The target is DUF4222 domain-containing protein, of which this sequence may be one domain: MFTLIQRGQIYTDSAGYPVKIIRSTDHSVFFKRMDGYPGRVCIRKFNNLFEHIDHREYHQILAETEQENHLKKLRAMQRR

The starting binder, a nanobody numbered sequentially along its chain: QVQLVETGGGLVQPGGSLKLSCAASGSSVRIFDMGWYRQAPGKQRELVATMTRRGITDSEDSVKGRFTISRDNAKNTVYLQMNSLKPEDTAVYYCNAIRSRFTGVSYWGQGTQVTVSS

Folding the sequences together gives this model.
Amino acid sequence: MFTLIQRGQIYTDSAGYPVKIIRSTDHSVFFKRMDGYPGRVCIRKFNNLFEHIDHREYHQILAETEQENHLKKLRAMQRR
Amino acid sequence: QVQLVETGGGLVQPGGSLKLSCAASGSSVRIFDMGWYRQAPGKQRELVATMTRRGITDSEDSVKGRFTISRDNAKNTVYLQMNSLKPEDTAVYYCNAIRSRFTGVSYWGQGTQVTVSS
């Protein structure tokens, strides 16, 4: 139970959305979202809602995201 | 990548119990929302019970109080404890897993048969 929140770690929120840690303070965790936008949550909410993931799991999420984006484009082409 | 395998199905008498297992590989179940579904012959697949990655569980009214979803992160396995089984519970039971709700990607097992009959 002594895992430190460190710059560069990847966490996911309750929907499985990945964020990369920029820094943390006594009160807040600052991160960069997968879409590139910055984010911040209070420590209590972060500890309650976010889950640390490893590099392999992060790449699996990226692959799932790319696969779904590709399928959406294919479905749109078929309707045309 | 992610594979799910259900086991524990079988033939049981009304009022009996079974415990189904869904063993996952390729990723940790701790970061997935998990669900059990069932499909009886000639019927649509229906949701039975769910567990969010944070451990919040829910079950459908038809099985509430009788079926309990649980997980063991160390064994990377999700369970469905089924008690007080009835003939109408006869179906193929499927495990489902969703890692990223924003993608719509989900993973399914191949199913395990549960038959409740005298």
């Amino acid at each position: 139970m002594f895992t430190l929140i460190q710059r560069g770690q990847i966490y996911t929120d309750s929907a499985g959305y990945p964020v990369k840690i920029i820094r943390s303070t006594d009160h807040s965790v600052f991160f960069k979202r997968m879409d590139g936008y910055p984010g911040r949550v209070c420590i209590r909410k972060f500890n309650n809602l976010f889950e640390h993931i490893d590099h392999r799991e992060y790449h699996q999420i990226l692959a799932e995201t790319e696969q779904e984006n590709h399928l959406k484009k294919l479905r749109a082409m078929q309707r045309r | 990548q992610v594979q799910l395998v259900e086991t524990g199905g079988g033939l049981v008498q009304p009022g009996g119990s079974l415990k189904l297992s869904c063993a996952a590989s390729g990723s940790s179940v701790r970061i997935f929302d998990m669900g059990w579904y069932r499909q009886a012959p000639g019927k649509q697949r229906e949701l039975v019970a769910t567990m969010t990655r944070r451990g919040i569980t829910d079950s459908e009214d038809s099985v509430k109080g009788r079926f309990t979803i649980s997980r063991d992160n160390a064994k990377n396995t999700v369970y469905l404890q089924m008690n007080s089984l009835k003939p109408e519970d006869t179906a193929v039971y499927y495990c489902n897993a969703i890692r990223s709700r924003f993608t719509g990607v989900s993973y399914w097992g191949q199913g395990t048969q549960v038959t409740v009959s005298s």

All structures and binding effects described here were computed, not measured.

The first step combined Gly26Arg in the binder's CDR1 with Arg53Lys in CDR2, and it ranked far worse than the starting design. The backbone of Gly26 had hydrogen-bonded to the target's Arg56 and Gln60, while Arg53 had rested against the target's Ser14 and Ala15 and bonded to the Ser14 backbone. The variant could not be placed reliably on the target. A new positive charge near Arg56 may have been unwelcome, or lysine may have been a poor substitute for arginine's broad guanidinium group.

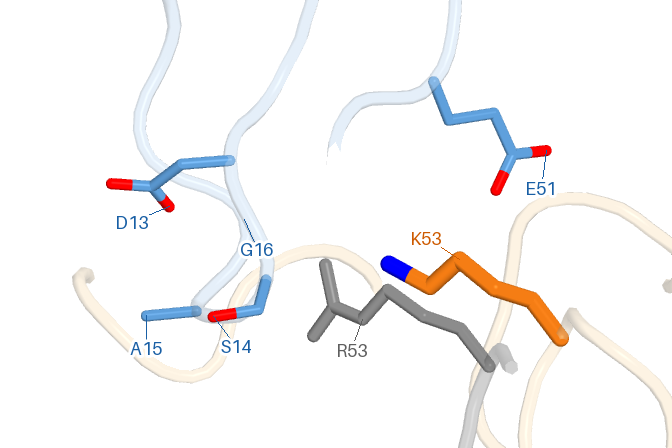
Arg53Lys beside target Asp13, Ser14, Ala15, Gly16 and Glu51, with the old side chain gray, the new one orange and the target's residues blue. Only one of the repeated predictions is pictured each time, with dashes for its possible hydrogen bonds; the text counts only contacts that most of the models share.

Arg53Asn, made alone on the starting design, was predicted to weaken binding greatly, and no dependable pose emerged. Asparagine can donate hydrogen bonds, but it is much shorter than arginine and uncharged. The target's Ser14–Ala15 loop probably favored arginine's combination of reach and hydrogen-bonding ability.

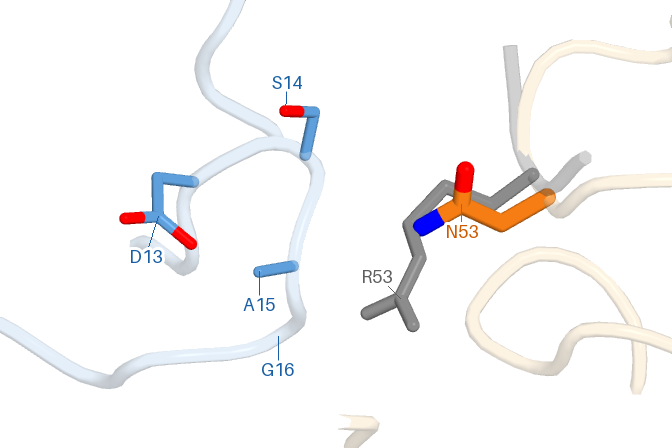
Arg53Asn with target Asp13, Ser14, Ala15 and Gly16.

Pairing Ile31Val in CDR1 with Arg53Lys also ranked far below the start. Ile31 had packed against the target's Ile53 and Glu57, and valine offered one carbon less to fill that space. With the binding pose uncertain and Arg53 replaced too, the cost of the smaller side chain could not be separated out.

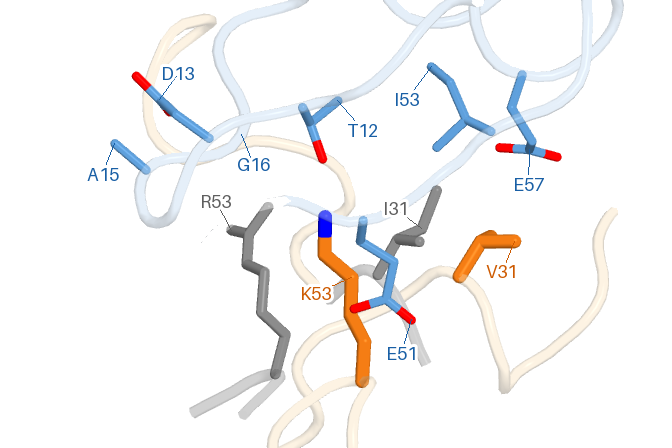
Arg53Lys and Ile31Val among target Asp13, Ala15, Glu51, Ile53 and Glu57.

Gly26Gln and Ile31Leu, both in CDR1, were together predicted to improve binding. Gln26 kept the backbone hydrogen bond to the target's Gln60 but not the one to Arg56. Leu31 retained the packing on target Ile53 and Glu57 and also reached Glu51, perhaps because leucine branches farther from the backbone.

Elsewhere, binder Arg54 traded a hydrogen bond to the target's Asn48 for a salt bridge with Glu51, Ser100 bonded to the backbone of target Ala15, and Thr103 settled against target Tyr17. Binder Arg53 lost its contacts with Ser14, so these were apparently not its whole contribution. Neither edit could be credited alone, and both were carried forward in the best design so far.

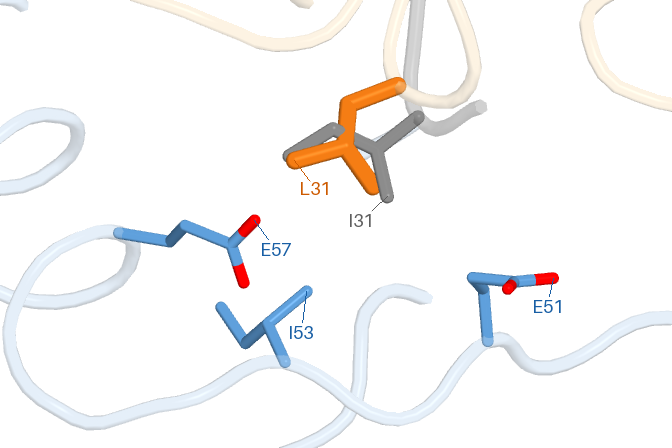
Ile31Leu with target Glu51, Ile53 and Glu57.

The next step, Ser27Met in CDR1 with Tyr107Thr in CDR3, ranked much worse than the best design so far. Ser27 had only grazed the target's Gln60, whereas Tyr107 had both lain against and hydrogen-bonded to Glu64 on the target's helix. Threonine has a hydroxyl but lacks the ring that held it out toward Glu64. That was a plausible loss, though the modelled complex was too uncertain to confirm it.

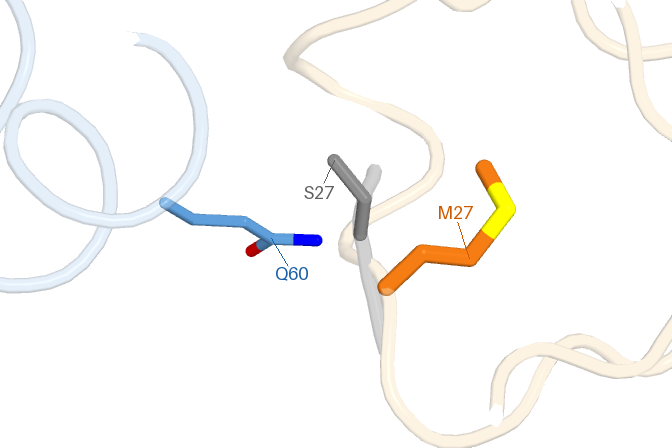
Ser27Met next to target Gln60.

On its own, Arg30Leu in CDR1 was predicted to impair binding severely. Arg30 had formed salt bridges with the target's Glu51 and Glu57, which leucine cannot do, and the variant had no reliable pose. This acidic patch appeared to need a positive partner.

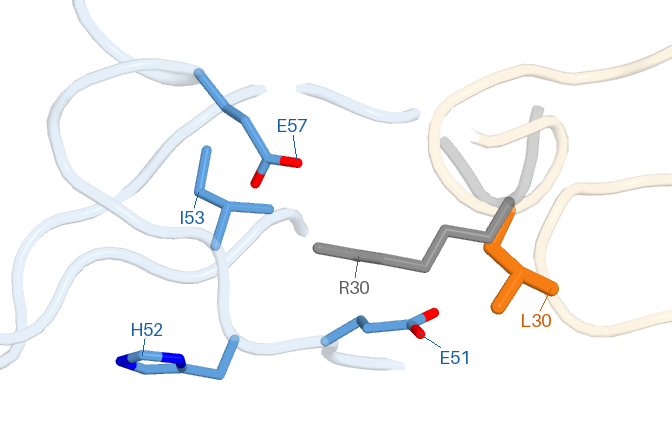
Arg30Leu with target Glu51, His52, Ile53 and Glu57.

A much lower ranking also followed Arg30His combined with Tyr107Arg. Histidine is shorter than arginine and mostly neutral, making it a poor match for the target's Glu51 and Glu57. Arg107 could in principle have paired with target Glu64 in place of the tyrosine, but no trustworthy structure emerged to show whether it did.

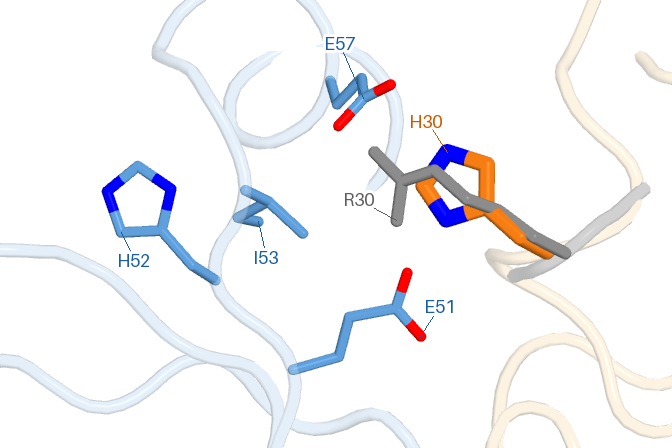
Arg30His with target Glu51, His52, Ile53 and Glu57.

Arg54Lys in CDR2 and Arg99Asn in CDR3 were jointly predicted to weaken binding sharply. Arg54 had bonded to the backbone of target Asn48 and paired with Glu51, while Arg99 had packed on target Ile61 and formed a salt bridge with Glu64. Lysine preserved the charge at 54, but asparagine removed both charge and length at 99. That made the latter the likelier problem, although the variant's placement remained unresolved.

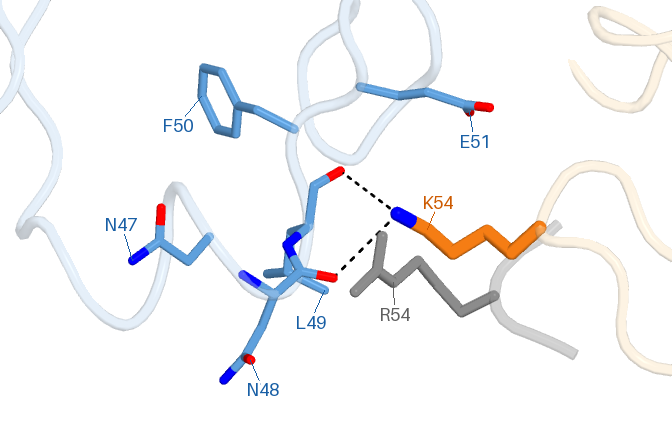
Arg54Lys alongside target residues Asn47 to Glu51.

When Arg30His was paired with Phe102Tyr in CDR3, the design ranked worse. His30 touched the target's Glu51, but the salt bridges to Glu51 and Glu57 were gone. Tyr102 stayed against target Tyr17 and lost phenylalanine's contact with Ala15. Binder Ser27 and Arg99 picked up interactions with Glu57, while Gln26 lost its bond to Gln60. The new contacts evidently did not make up for the losses, consistent with a preference for arginine at 30.

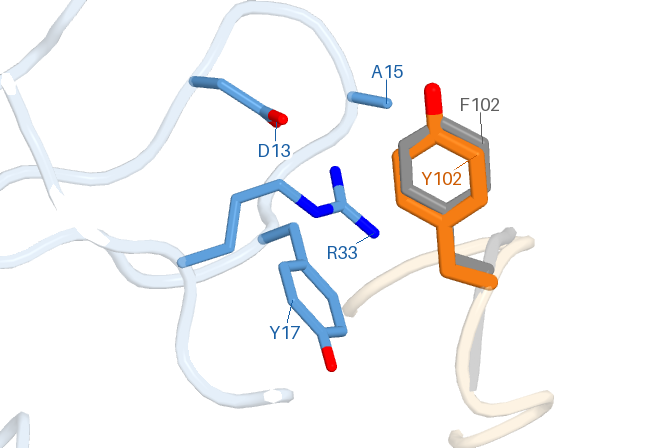
Phe102Tyr with target Asp13, Ala15, Tyr17 and Arg33.

The single CDR3 edit Ser100Asn was predicted to strengthen binding. Serine had hydrogen-bonded to the backbone of target Ala15, and asparagine instead packed against target Gly16 and Tyr17. Its larger, flat amide may have covered this surface better, with glycine leaving room for a close approach. Asn100 joined the best design so far.

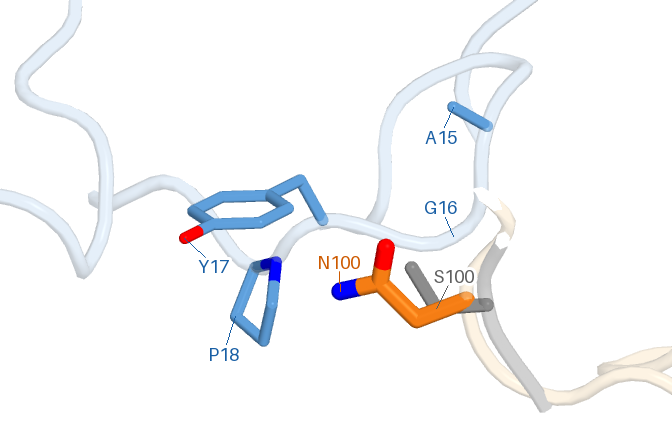
Ser100Asn with target Ala15, Gly16, Tyr17 and Pro18.

Asp33Tyr in CDR1 together with Arg99Val ranked far worse, and the pose was left in doubt. Asp33 had made only glancing contact with the target's Ser14, where a bulky ring may not have fitted. Valine, like asparagine before it, could not supply Arg99's salt bridge to target Glu64 and had less reach toward Ile61. Either edit could have been responsible.

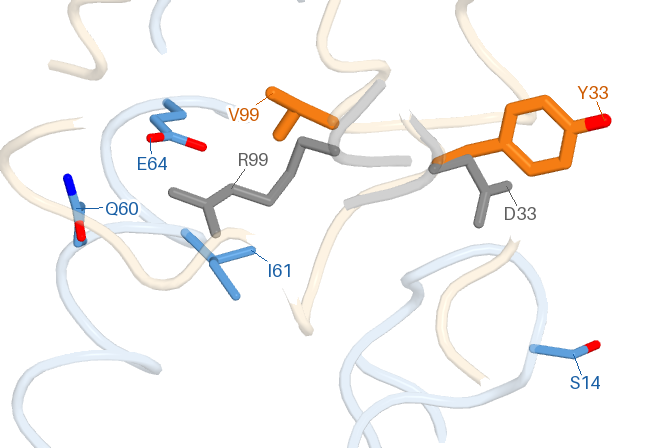
Arg99Val and Asp33Tyr laid onto the earlier design's pose, with target Ser14, Gln60, Ile61 and Glu64.

The combination of Arg54Ser and Phe102Glu ranked better. Ser54 gave up arginine's contacts with the target's Asn48, Leu49 and Glu51 and merely brushed the first two, so arginine was dispensable there in this setting. Glu102 lost the contact with target Ala15, still packed on Tyr17 and added a salt bridge to Arg33, despite lying near the like-charged Asp13. Binder Arg101 also gained a hydrogen bond to the backbone of target Ser14 and packing on Ala15. The new charge pair was a plausible source of the gain, though neither edit was tested alone. Both were kept.

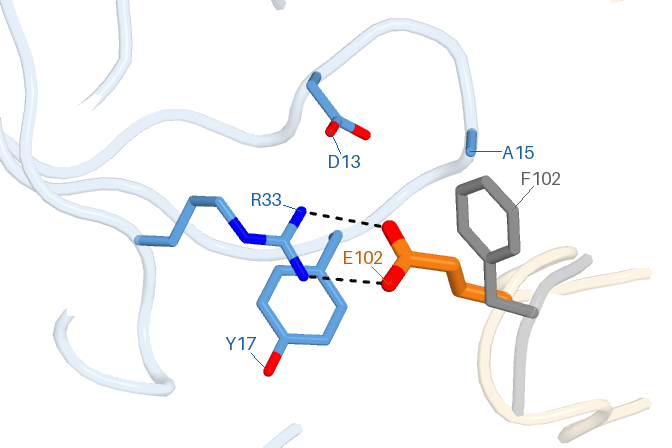
Phe102Glu with target Asp13, Ala15, Tyr17 and Arg33.

Glu102Asp with Val105Gln, both in CDR3, was predicted to impair binding greatly. Asp102 lost the target's Arg33 and Tyr17 and only skimmed Ala15. Val105 had packed on target Glu64 and Glu68, whereas Gln105 met only Glu68. The binder shifted, and its Arg30, Asn100 and Thr103 lost packing as well. Aspartate carries the same charge as glutamate but is one methylene shorter, which suggested that reach mattered at 102, though Gln105 may have contributed.

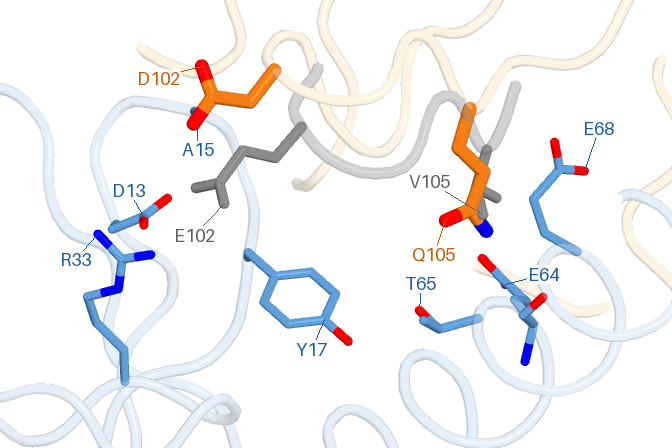
Glu102Asp and Val105Gln with target Ala15, Tyr17, Arg33, Glu64 and Glu68.

Leu31Val and Val105Thr gave a design that ranked far lower and had no convincing pose. Valine shortened the side chain that had lain across the target's Glu51, Ile53 and Glu57. Threonine kept valine's shape at 105 but put a hydroxyl in place of a methyl group near target Glu64 and Glu68. Both edits reduced nonpolar surface, which may explain the result.

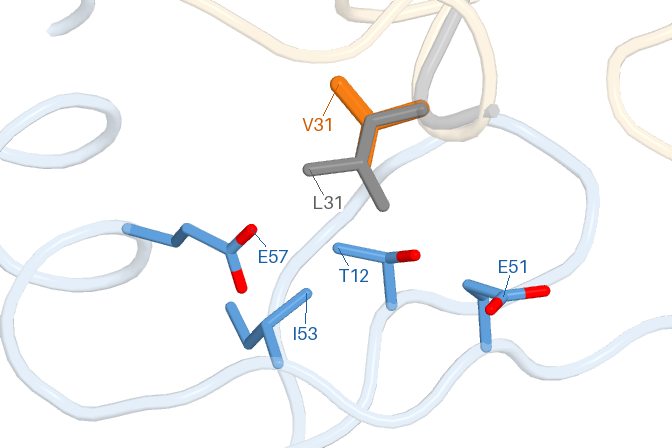
Leu31Val laid onto the earlier design's pose, with target Thr12, Glu51, Ile53 and Glu57.

For Thr103Arg with Tyr107His in CDR3, the prediction was much weaker binding. Thr103 had packed on the target's Tyr17 and bonded through its backbone to Lys72. Arg103 lost the Lys72 bond but kept the packing, adding a hydrogen bond to Tyr17 and a salt bridge to target Glu68. His107 still bonded to target Glu64 without tyrosine's packing. Binder Gln1, Ser28 and Asn100 gained hydrogen bonds, while Arg30 and Asn100 lost packing and Arg101 lost its bond to target Ser14. These mixed changes did not clearly explain so large a drop.

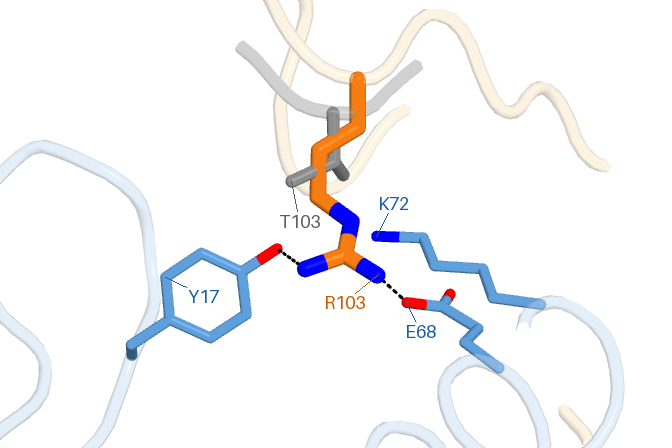
Thr103Arg with target Tyr17, Glu68 and Lys72, the old binder laid onto the new pose.

Gln26Leu with Arg101Ser in CDR3 ranked far behind the best design so far, and its position on the target was unclear. Gln26 had bonded to target Gln60 through its backbone, which leucine could in principle also do. Arg101 had packed on target Ala15 and bonded to the backbones of Ser14 and Ala15. Serine could have kept the backbone-to-backbone bond, but probably little of what the long side chain contributed.

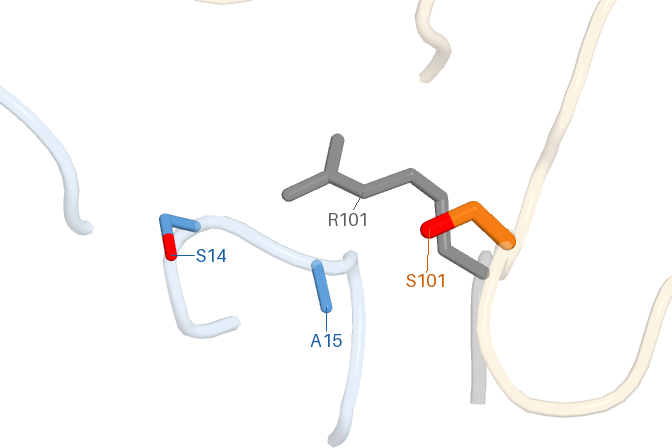
Arg101Ser laid onto the earlier design's pose, with target Ser14 and Ala15.

Arg101His combined with Val105Ala was predicted to weaken binding drastically, again without a credible pose. Histidine lacked arginine's reach toward the target's Ser14–Ala15 loop, and alanine removed the methyl groups available to pack on target Glu64 and Glu68. Their separate effects remained unknown.

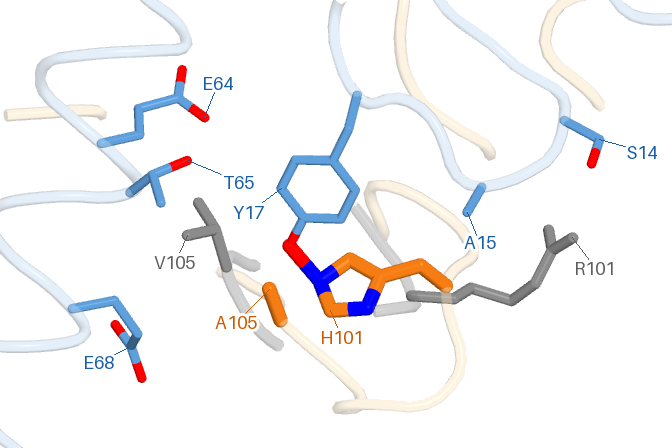
Arg101His and Val105Ala with target Ser14, Ala15, Tyr17, Glu64, Thr65 and Glu68.

The best design overall carried Gly26Gln, Ile31Leu, Arg54Ser, Ser100Asn and Phe102Glu. It ranked far better than the start, and its interface was predicted with confidence.

Its sequence was: QVQLVETGGGLVQPGGSLKLSCAASQSSVRLFDMGWYRQAPGKQRELVATMTRSGITDSEDSVKGRFTISRDNAKNTVYLQMNSLKPEDTAVYYCNAIRNRETGVSYWGQGTQVTVSS

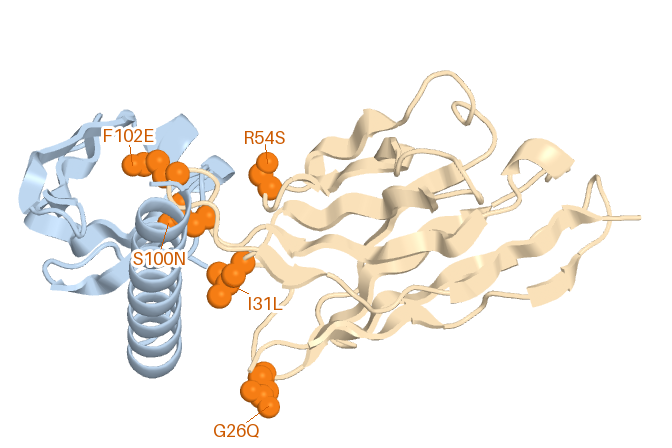
The whole final complex, with the target pale blue, the binder pale orange and the side chains that differ from the start as orange spheres.

For this target, the predictions favored long, positive side chains facing its glutamates: binder Arg30 against Glu51 and Glu57, and Arg99 against Glu64. Nonpolar packing accompanied these, with binder Leu31 on target Ile53, and Val105 and Tyr107 along the helix bearing Glu64. Along the target's Ser14 to Tyr17, the favored binder residues were Arg53 and Arg101 for bonds to the backbone, Asn100 and Thr103 for close packing, and Glu102, long enough to reach the target's Arg33. Gln26 contributed through its backbone, and position 54 tolerated a small serine.

The clearest things to avoid, each shown by a single edit, were replacing Arg30 with a nonpolar residue and replacing Arg53 with a short, neutral one. Paired edits also argued, less directly, against shortening binder positions 31, 99, 101 and 102 or replacing Thr103, Val105 and Tyr107. Extra hydrogen bonds and salt bridges did not by themselves improve predicted binding when established contacts were lost along the way.